# Fitting a helical minibinder to a DUF1877 protein

This site asks a binder to cover aromatic and aliphatic side chains while accommodating the acidic and basic groups among them. Burying nonpolar surface is generally favorable, but burying a charge without a partner is costly. The target is a DUF1877 family protein from Alteromonadales, possibly a single domain of it, and the binder has 78 residues.

Target sequence: MISRMSMNGNYLPVTEEDLNKLLDDPDLLSDFLYEEKEEEIIEIDKAWHAIHYTLNERKWEGIEPLFNVVLGGEQISEEDIGYGPARSLLPKQVSEVSNALTKIEEKDFRAKFNSEELIKHDIYPQLWDDNIETLDYVSTFYNDVRSAFIKASDQKMAMILFLN

Starting binder: SDRDKRRRIRIRFAKIEIRYLLEKIMQRAGDNDEEIEEFLEKIEEILEELKNENDDDAEEILKELVDILEDILEELDD

Modelled complex:
Amino acid sequence: MISRMSMNGNYLPVTEEDLNKLLDDPDLLSDFLYEEKEEEIIEIDKAWHAIHYTLNERKWEGIEPLFNVVLGGEQISEEDIGYGPARSLLPKQVSEVSNALTKIEEKDFRAKFNSEELIKHDIYPQLWDDNIETLDYVSTFYNDVRSAFIKASDQKMAMILFLN
Amino acid sequence: SDRDKRRRIRIRFAKIEIRYLLEKIMQRAGDNDEEIEEFLEKIEEILEELKNENDDDAEEILKELVDILEDILEELDD
């Protein structure tokens, strides 16, 4: 039996045209991510589940637009590219997420963060504690996600989300 | 820079994960597994040597350690 593997969160802003190409031919996705666009991927390490919980107050659930920050989007294909298939958000969905995240600055996120709730709800990777360094870890990556959505929205782009 | 900041916080989290895995391995292996105890002591020495290192080489070493320790823990669970 395989032990729990590392699951890292990733975001890639893409033009709607590139997304449409990938939807038409999903076999292109791996080369697109890892050969063409690798340097543009926003990596948030293992912070994704804590970000989701802090924004939605649910382990795997939520309401749009905040649900779309981490767990939302439409599956691009059935192919598993790490820990499940990649998902996409259309430019309109990116804009709706951006509007919501504009109102949740890093300081606001830090105020919502609650390590006791993360422990109680068994939030991945189950290493949460009250150390300030843990809060810094999650909140820094939250700000990266926030900035990525705001920038993508300003450029009218779609977003690809995946775990690897 | 922002890349340096991200690397430092990933390194810090990797160290937390390594210590968690070491504790689980010791719990599963027990006190009488001399080979595992020697290996874990070497891992602790590496962590001490990297205590203040925050560069790309340190991150790579720590990520490899996480992978190795996860594999060991998986073998002990079988």

All structures and outcomes here are computed, with a predicted interface deciding each comparison in place of an experiment. Every mutation is in the binder, and each variant is built on and compared with the running best, initially the starting design.

## The first helix and its surroundings

Q: What happens on changing arginine 6 to histidine, in the first helix?

A: The variant scores below the starting design. Arg6 forms a salt bridge with the target's Asp144, and the variant has no reliable pose. Histidine is shorter and mostly uncharged, so losing that bridge may matter in this background.

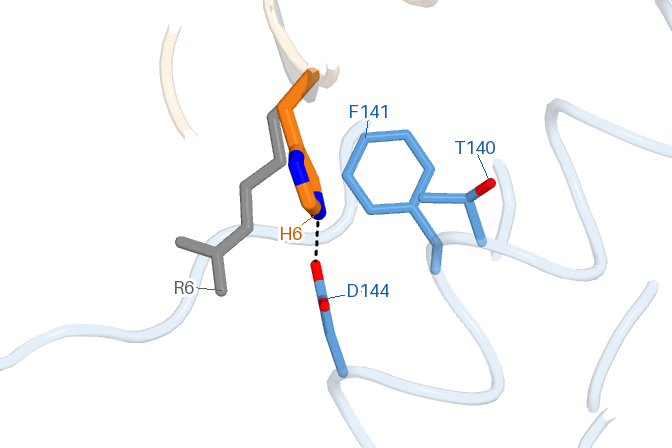
Arginine 6 to histidine, with the old side chain gray, the new one orange and the target's Thr140, Phe141 and Asp144 blue. Only one of the repeated predictions is pictured each time, with dashes for its possible hydrogen bonds; the text goes by what most predictions agree on, which may be fewer bonds.

Q: How does isoleucine 9 to phenylalanine fare with aspartate 31 to proline, in a loop?

A: Predicted affinity is lower. Ile9 rests against the target's Tyr137, Thr140 and Phe141, while Asp31 has no steady target contact. The variant cannot be placed with confidence. A ring may crowd this patch, or proline may strain the loop.

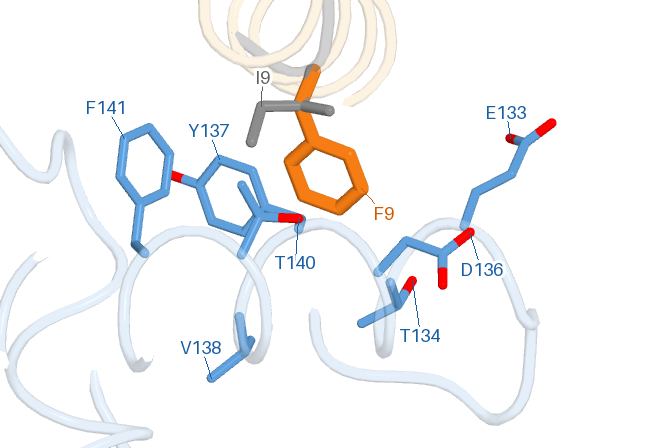
Isoleucine 9 to phenylalanine, overlaid on the earlier pose near the target's Tyr137, Thr140 and Phe141.

Q: What about arginine 10 to histidine, one residue along?

A: This scores below the running best. Arg10 lies against the target's Asp45 and Phe141, where a long chain with a positive tip suits an acid beside a ring. Histidine may lack the reach or charge, though its pose is too uncertain to tell.

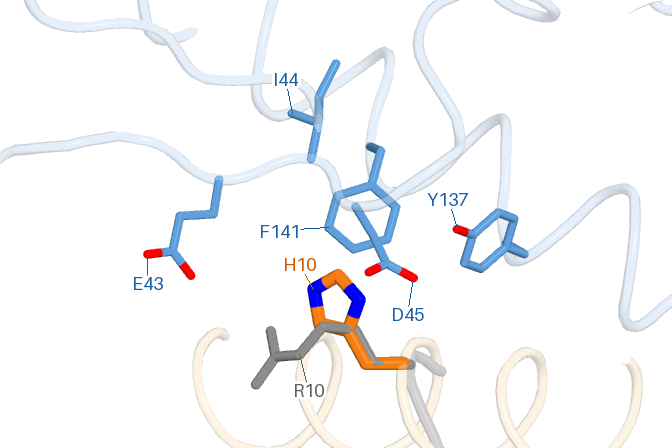
Arginine 10 to histidine, overlaid on the earlier pose near the target's Asp45 and Phe141.

Q: Suppose we change arginine 6 to tyrosine and, in the third helix, glutamate 70 to tyrosine?

A: Predicted affinity is lower, and no dependable pose emerges. Tyrosine cannot keep Arg6's salt bridge to the target's Asp144, and Glu70 only grazes target residues Ser3 to Ser6. Either mutation could be responsible.

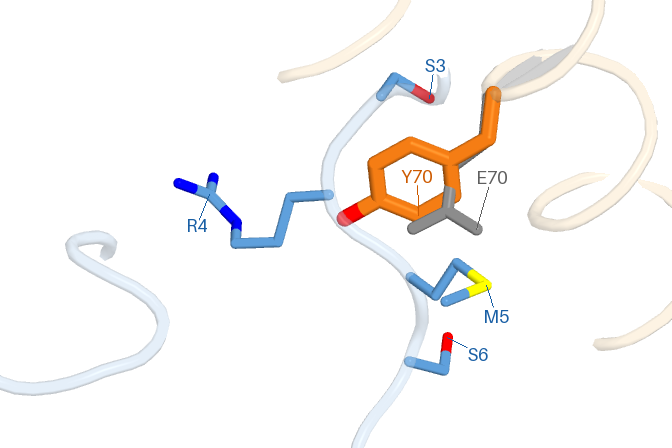
Glutamate 70 to tyrosine, overlaid on the earlier pose beside target residues Ser3 to Ser6.

Q: How does glutamate 17 to glutamine do alongside glutamate 70 to phenylalanine?

A: The pair scores below the running best, with its placement unresolved. Glu17 touches the target's Leu127 and forms a salt bridge with Lys46. Glutamine keeps the shape but drops the charge, a plausible cost, although the ring at position 70 may also interfere.

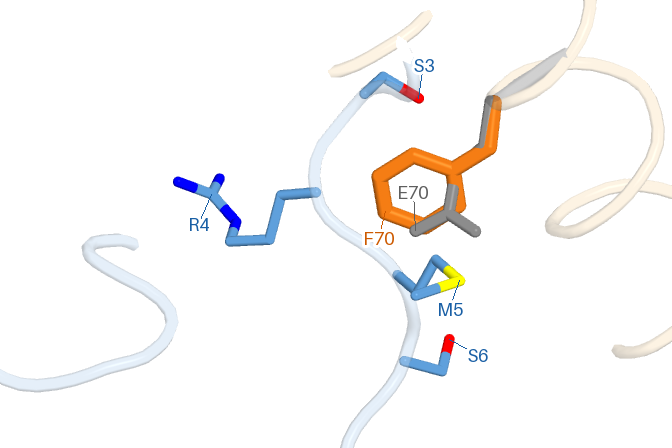
Glutamate 70 to phenylalanine, overlaid on the earlier pose beside target residues Ser3 to Ser6.

Q: What follows from arginine 6 to histidine together with isoleucine 16 to lysine?

A: Predicted affinity is far higher, and this becomes the running best. Ile16 has no steady contact, whereas Lys16 makes a salt bridge to the target's Asp129 and hydrogen bonds to Thr134 and the Leu127 backbone. His6 replaces the Asp144 salt bridge with a hydrogen bond and also meets the target's Thr140 and Phe141. Since His6 alone scores below the start, the gain probably depends on lysine reaching these polar partners.

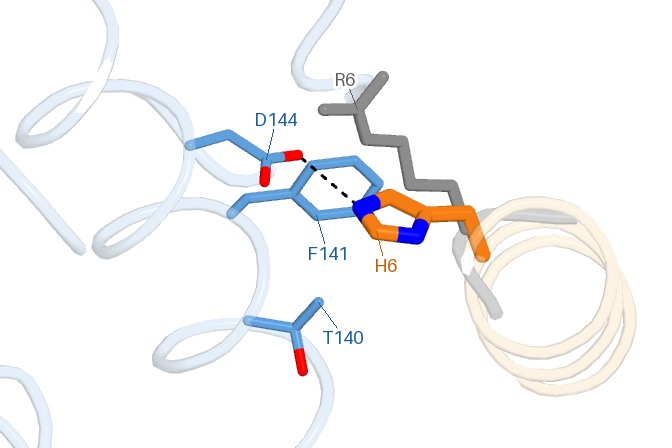
Arginine 6 to histidine beside the target's Thr140, Phe141 and Asp144.

## The third helix and the central contacts

Q: What comes of returning histidine 6 to arginine while changing glutamate 74 to arginine?

A: The variant scores about level and is not kept. Arg6 regains its salt bridge to the target's Asp144 but leaves Thr140. Position 74 trades a salt bridge with the target's Arg4 for contact with Ile2, and Glu70 also lets go of Arg4. With Lys16 present, histidine appears dispensable at position 6.

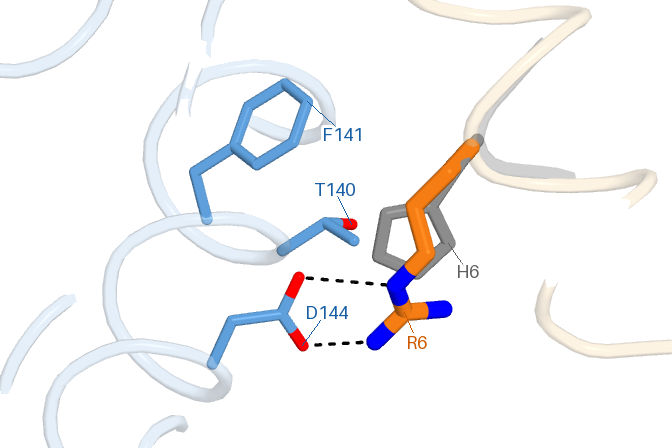
Histidine 6 to arginine beside the target's Thr140, Phe141 and Asp144.

Q: What is the effect of aspartate 67 to glutamate, in the third helix?

A: Predicted affinity is essentially unchanged, so the running best stands. Both acids merely brush the target's Arg4, and the extra length finds no new partner.

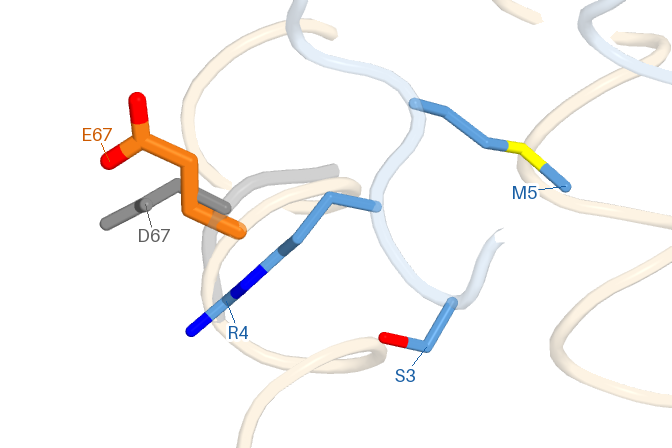
Aspartate 67 to glutamate near the target's Ser3, Arg4 and Met5.

Q: How does phenylalanine 13 to leucine fare with aspartate 67 to glycine?

A: It scores far below the running best and has no trustworthy pose. Phe13 nestles among the target's Lys46, Pro125, Leu127, Trp128 and Tyr137, a largely nonpolar pocket that leucine may underfill. Asp67 hardly meets the target, but glycine could weaken its helix, so the blame cannot be assigned.

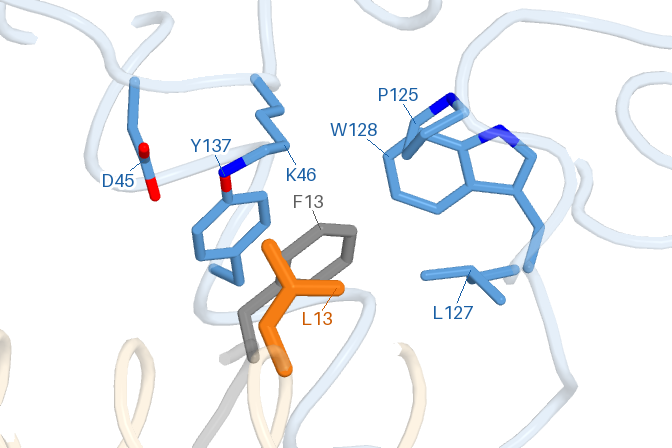
Phenylalanine 13 to leucine among the target's Lys46, Pro125, Leu127, Trp128 and Tyr137.

Q: And aspartate 71 to histidine, a turn further along the third helix?

A: The variant scores much the same and is set aside. Position 71 loses its faint contact with the target's Arg4, and Glu70 and Glu74 disengage from it too. Asp67 gains a hydrogen bond to the target's Ser6. These edge contacts seem interchangeable.

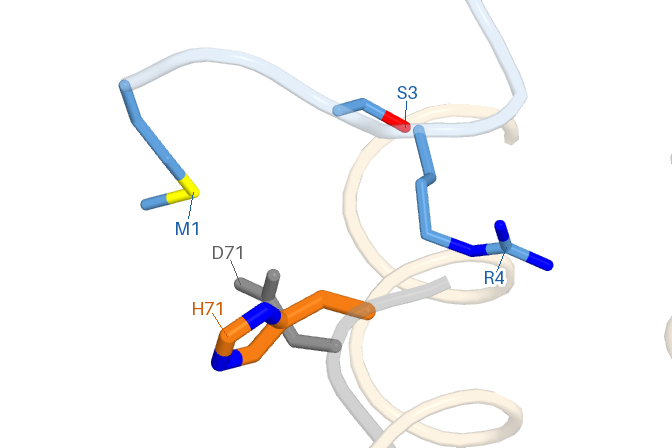
Aspartate 71 to histidine near the target's Met1, Ser3 and Arg4.

Q: What happens with phenylalanine 13 to tryptophan plus lysine 16 to threonine?

A: Predicted affinity is far lower, with no settled pose. Tryptophan may overfill the pocket that holds Phe13, while threonine lacks the length and charge to replace Lys16's bridge to the target's Asp129. The two effects cannot be separated.

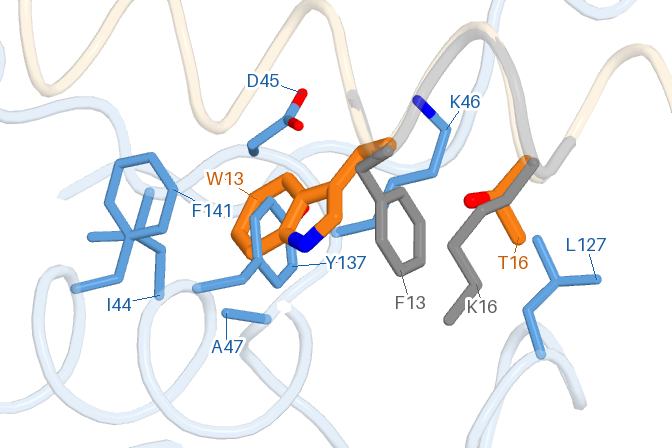
Phenylalanine 13 to tryptophan, from the variant with lysine 16 to threonine, overlaid on the earlier pose near the target's Lys46, Leu127 and Tyr137.

Q: What about glutamate 17 to arginine with glutamate 75 to phenylalanine, in the third helix?

A: This scores far below the running best. The pose shifts, and Arg17 gives up the target's Lys46 and Leu127 to touch Met5 and hydrogen bond with Gln126 and the Ser3 and Pro125 backbones. Arg12 gains contacts with the target's Asp129, Asn131 and Thr134, but His6 loses Thr140 and Asp144. Position 75 stays out of the interface, so reversing the charge beside Lys46 is the likelier cause.

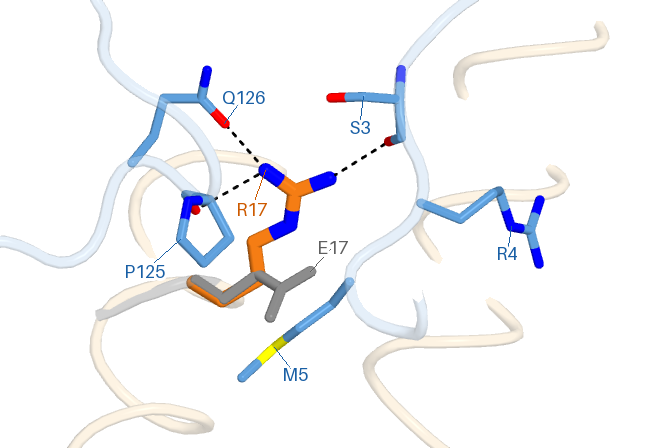
Glutamate 17 to arginine, with the old binder overlaid on the new pose near the target's Ser3, Met5, Pro125 and Gln126.

## Along the first helix's binding face

Q: How do aspartate 2 to lysine and arginine 12 to phenylalanine do together?

A: The variant scores above the running best and replaces it. Arg12's salt bridge to the target's Glu133 gives way to a ring lying across Asn131, Glu133 and Thr134. This comes despite three losses: His6 from the target's Phe141, Arg10 from Asp45, and Lys16's hydrogen bond to Thr134. The ring's broader coverage plausibly helps, though Lys2, without any steady contact, could contribute indirectly.

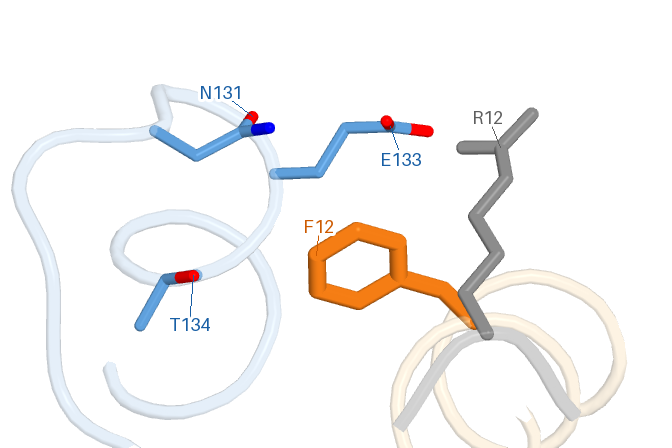
Arginine 12 to phenylalanine beside the target's Asn131, Glu133 and Thr134.

Q: What results from phenylalanine 12 to valine with glutamate 17 to aspartate?

A: Predicted affinity is lower. Val12 reaches only the target's Glu133. Asp17 keeps the Lys46 salt bridge and adds one to Arg4, but loses the target's Met5, as do the binder's Tyr20 and Glu70. Both shorter side chains may cover too little surface.

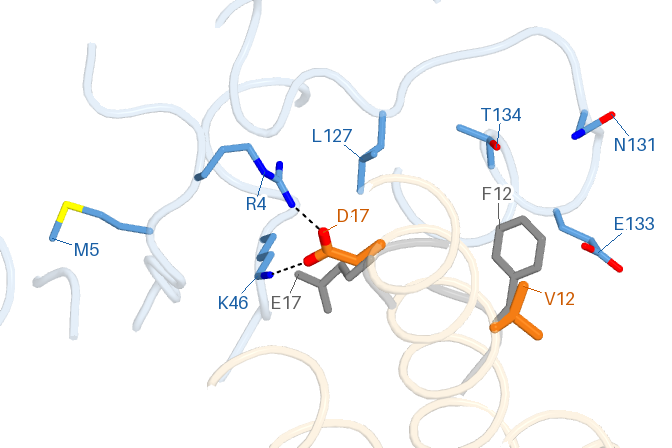
Glutamate 17 to aspartate and phenylalanine 12 to valine near the target's Arg4, Met5, Lys46, Asn131, Glu133 and Thr134.

Q: How does lysine 16 to methionine fare with glutamate 74 to alanine?

A: The pair scores far below the running best, and its pose is uncertain. Methionine has similar length but cannot reproduce Lys16's salt bridge to the target's Asp129 or hydrogen bond to the Leu127 backbone. Glu74 has no steady contact at this stage, so the missing amine is the stronger suspect.

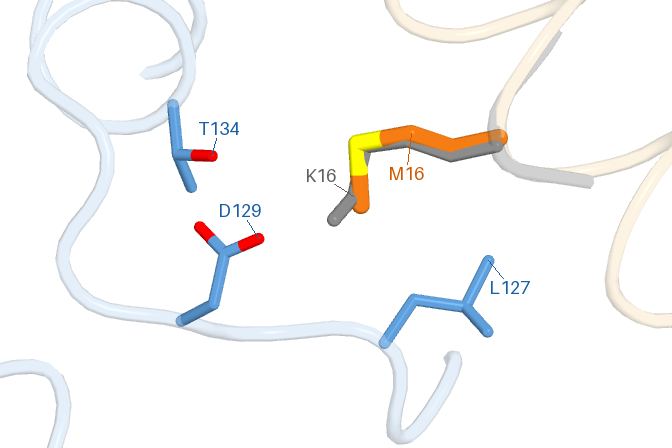
Lysine 16 to methionine near the target's Leu127, Asp129 and Thr134.

Q: What does isoleucine 9 to leucine do?

A: Predicted affinity is higher, giving a new running best. Leu9 keeps the target's Tyr137 and Thr140 and exchanges Phe141 for Asp136. His6 regains the target's Phe141, Arg10 regains Asp45, and Arg8 forms a salt bridge with Glu133. Leucine branches farther from the backbone, which may let the helix seat better.

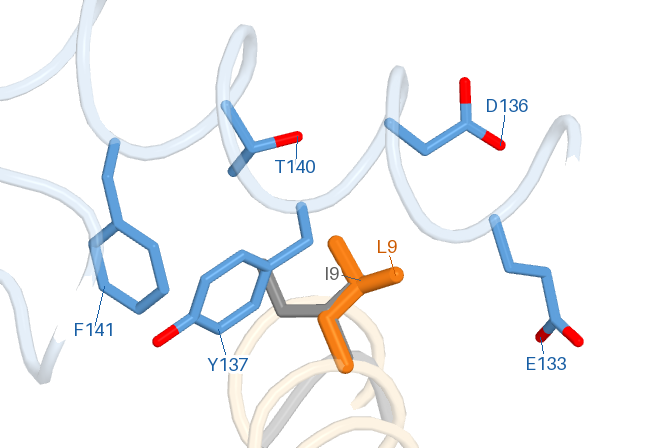
Isoleucine 9 to leucine among the target's Asp136, Tyr137, Thr140 and Phe141.

## The rim of the interface

Q: What happens with lysine 24 to glutamine, in the first helix, and asparagine 54 to lysine, in a loop?

A: The variant scores below the running best. Neither original residue has a steady target contact, nor does Lys54, while Gln24 and the binder's Leu73 now touch the target's Ile2. These contacts do not explain the drop.

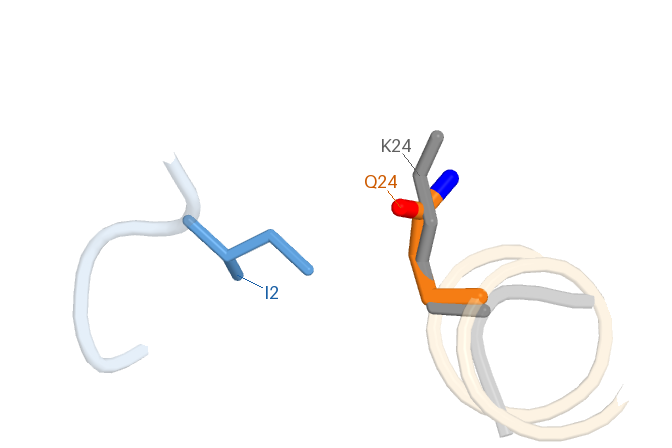
Lysine 24 to glutamine near the target's Ile2.

Q: What about lysine 24 to glutamine alone?

A: Predicted affinity is about the same, and the running best stays. Neither side chain holds a target contact. This suggests that the previous drop comes from Lys54 or from the combination.

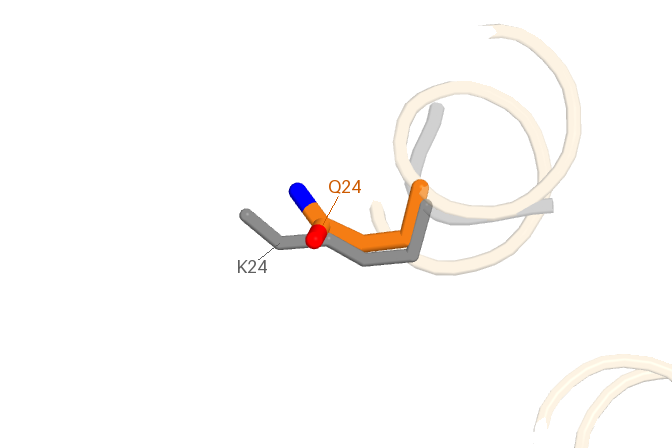
Lysine 24 to glutamine, with no target residue close enough to draw.

## What the target wants

The best design overall carries Lys2, His6, Leu9, Phe12 and Lys16. It scores far above the start, and its predicted interface is confident.

Final binder: SKRDKHRRLRIFFAKKEIRYLLEKIMQRAGDNDEEIEEFLEKIEEILEELKNENDDDAEEILKELVDILEDILEELDD

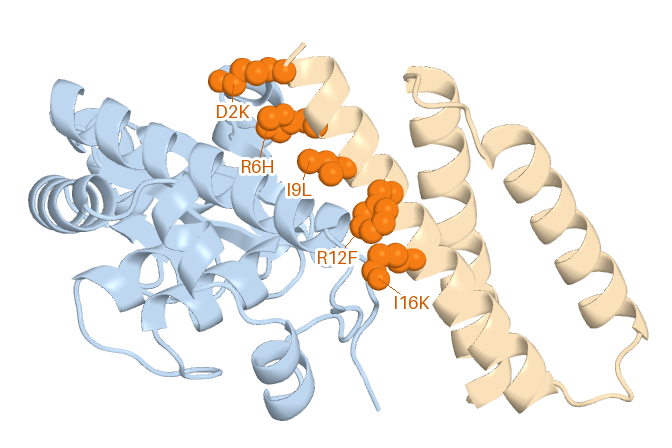
The final complex, with the target pale blue, the binder pale orange and the side chains that differ from the start as orange spheres.

The predictions favor an interface carried by the binder's first helix. Position 16 wants a long, positive side chain to reach the target's Asp129 and Leu127 backbone, and position 17 an acid, preferably glutamate, facing Lys46. Between the target's Pro125, Leu127, Trp128 and Tyr137, they favor keeping Phe13. Leucine suits position 9 against the target's Tyr137 and Thr140, and a broad ring appears to suit position 12 over Asn131, Glu133 and Thr134. Arginine is preferred to histidine at position 10, while either seems acceptable at position 6, facing the target's Asp144, once Lys16 is present.

In the final model, the binder's Tyr20 and Leu21 cover the target's Met5, and Glu70, Asp71 and Glu74 pair with Arg4, though those acidic contacts appear more negotiable. The predictions argue against removing the charge at position 16, neutralizing or reversing it at 17, resizing the ring at 13, or placing rings at 9 or 70. Each of those warnings rests on paired mutations and remains an inference.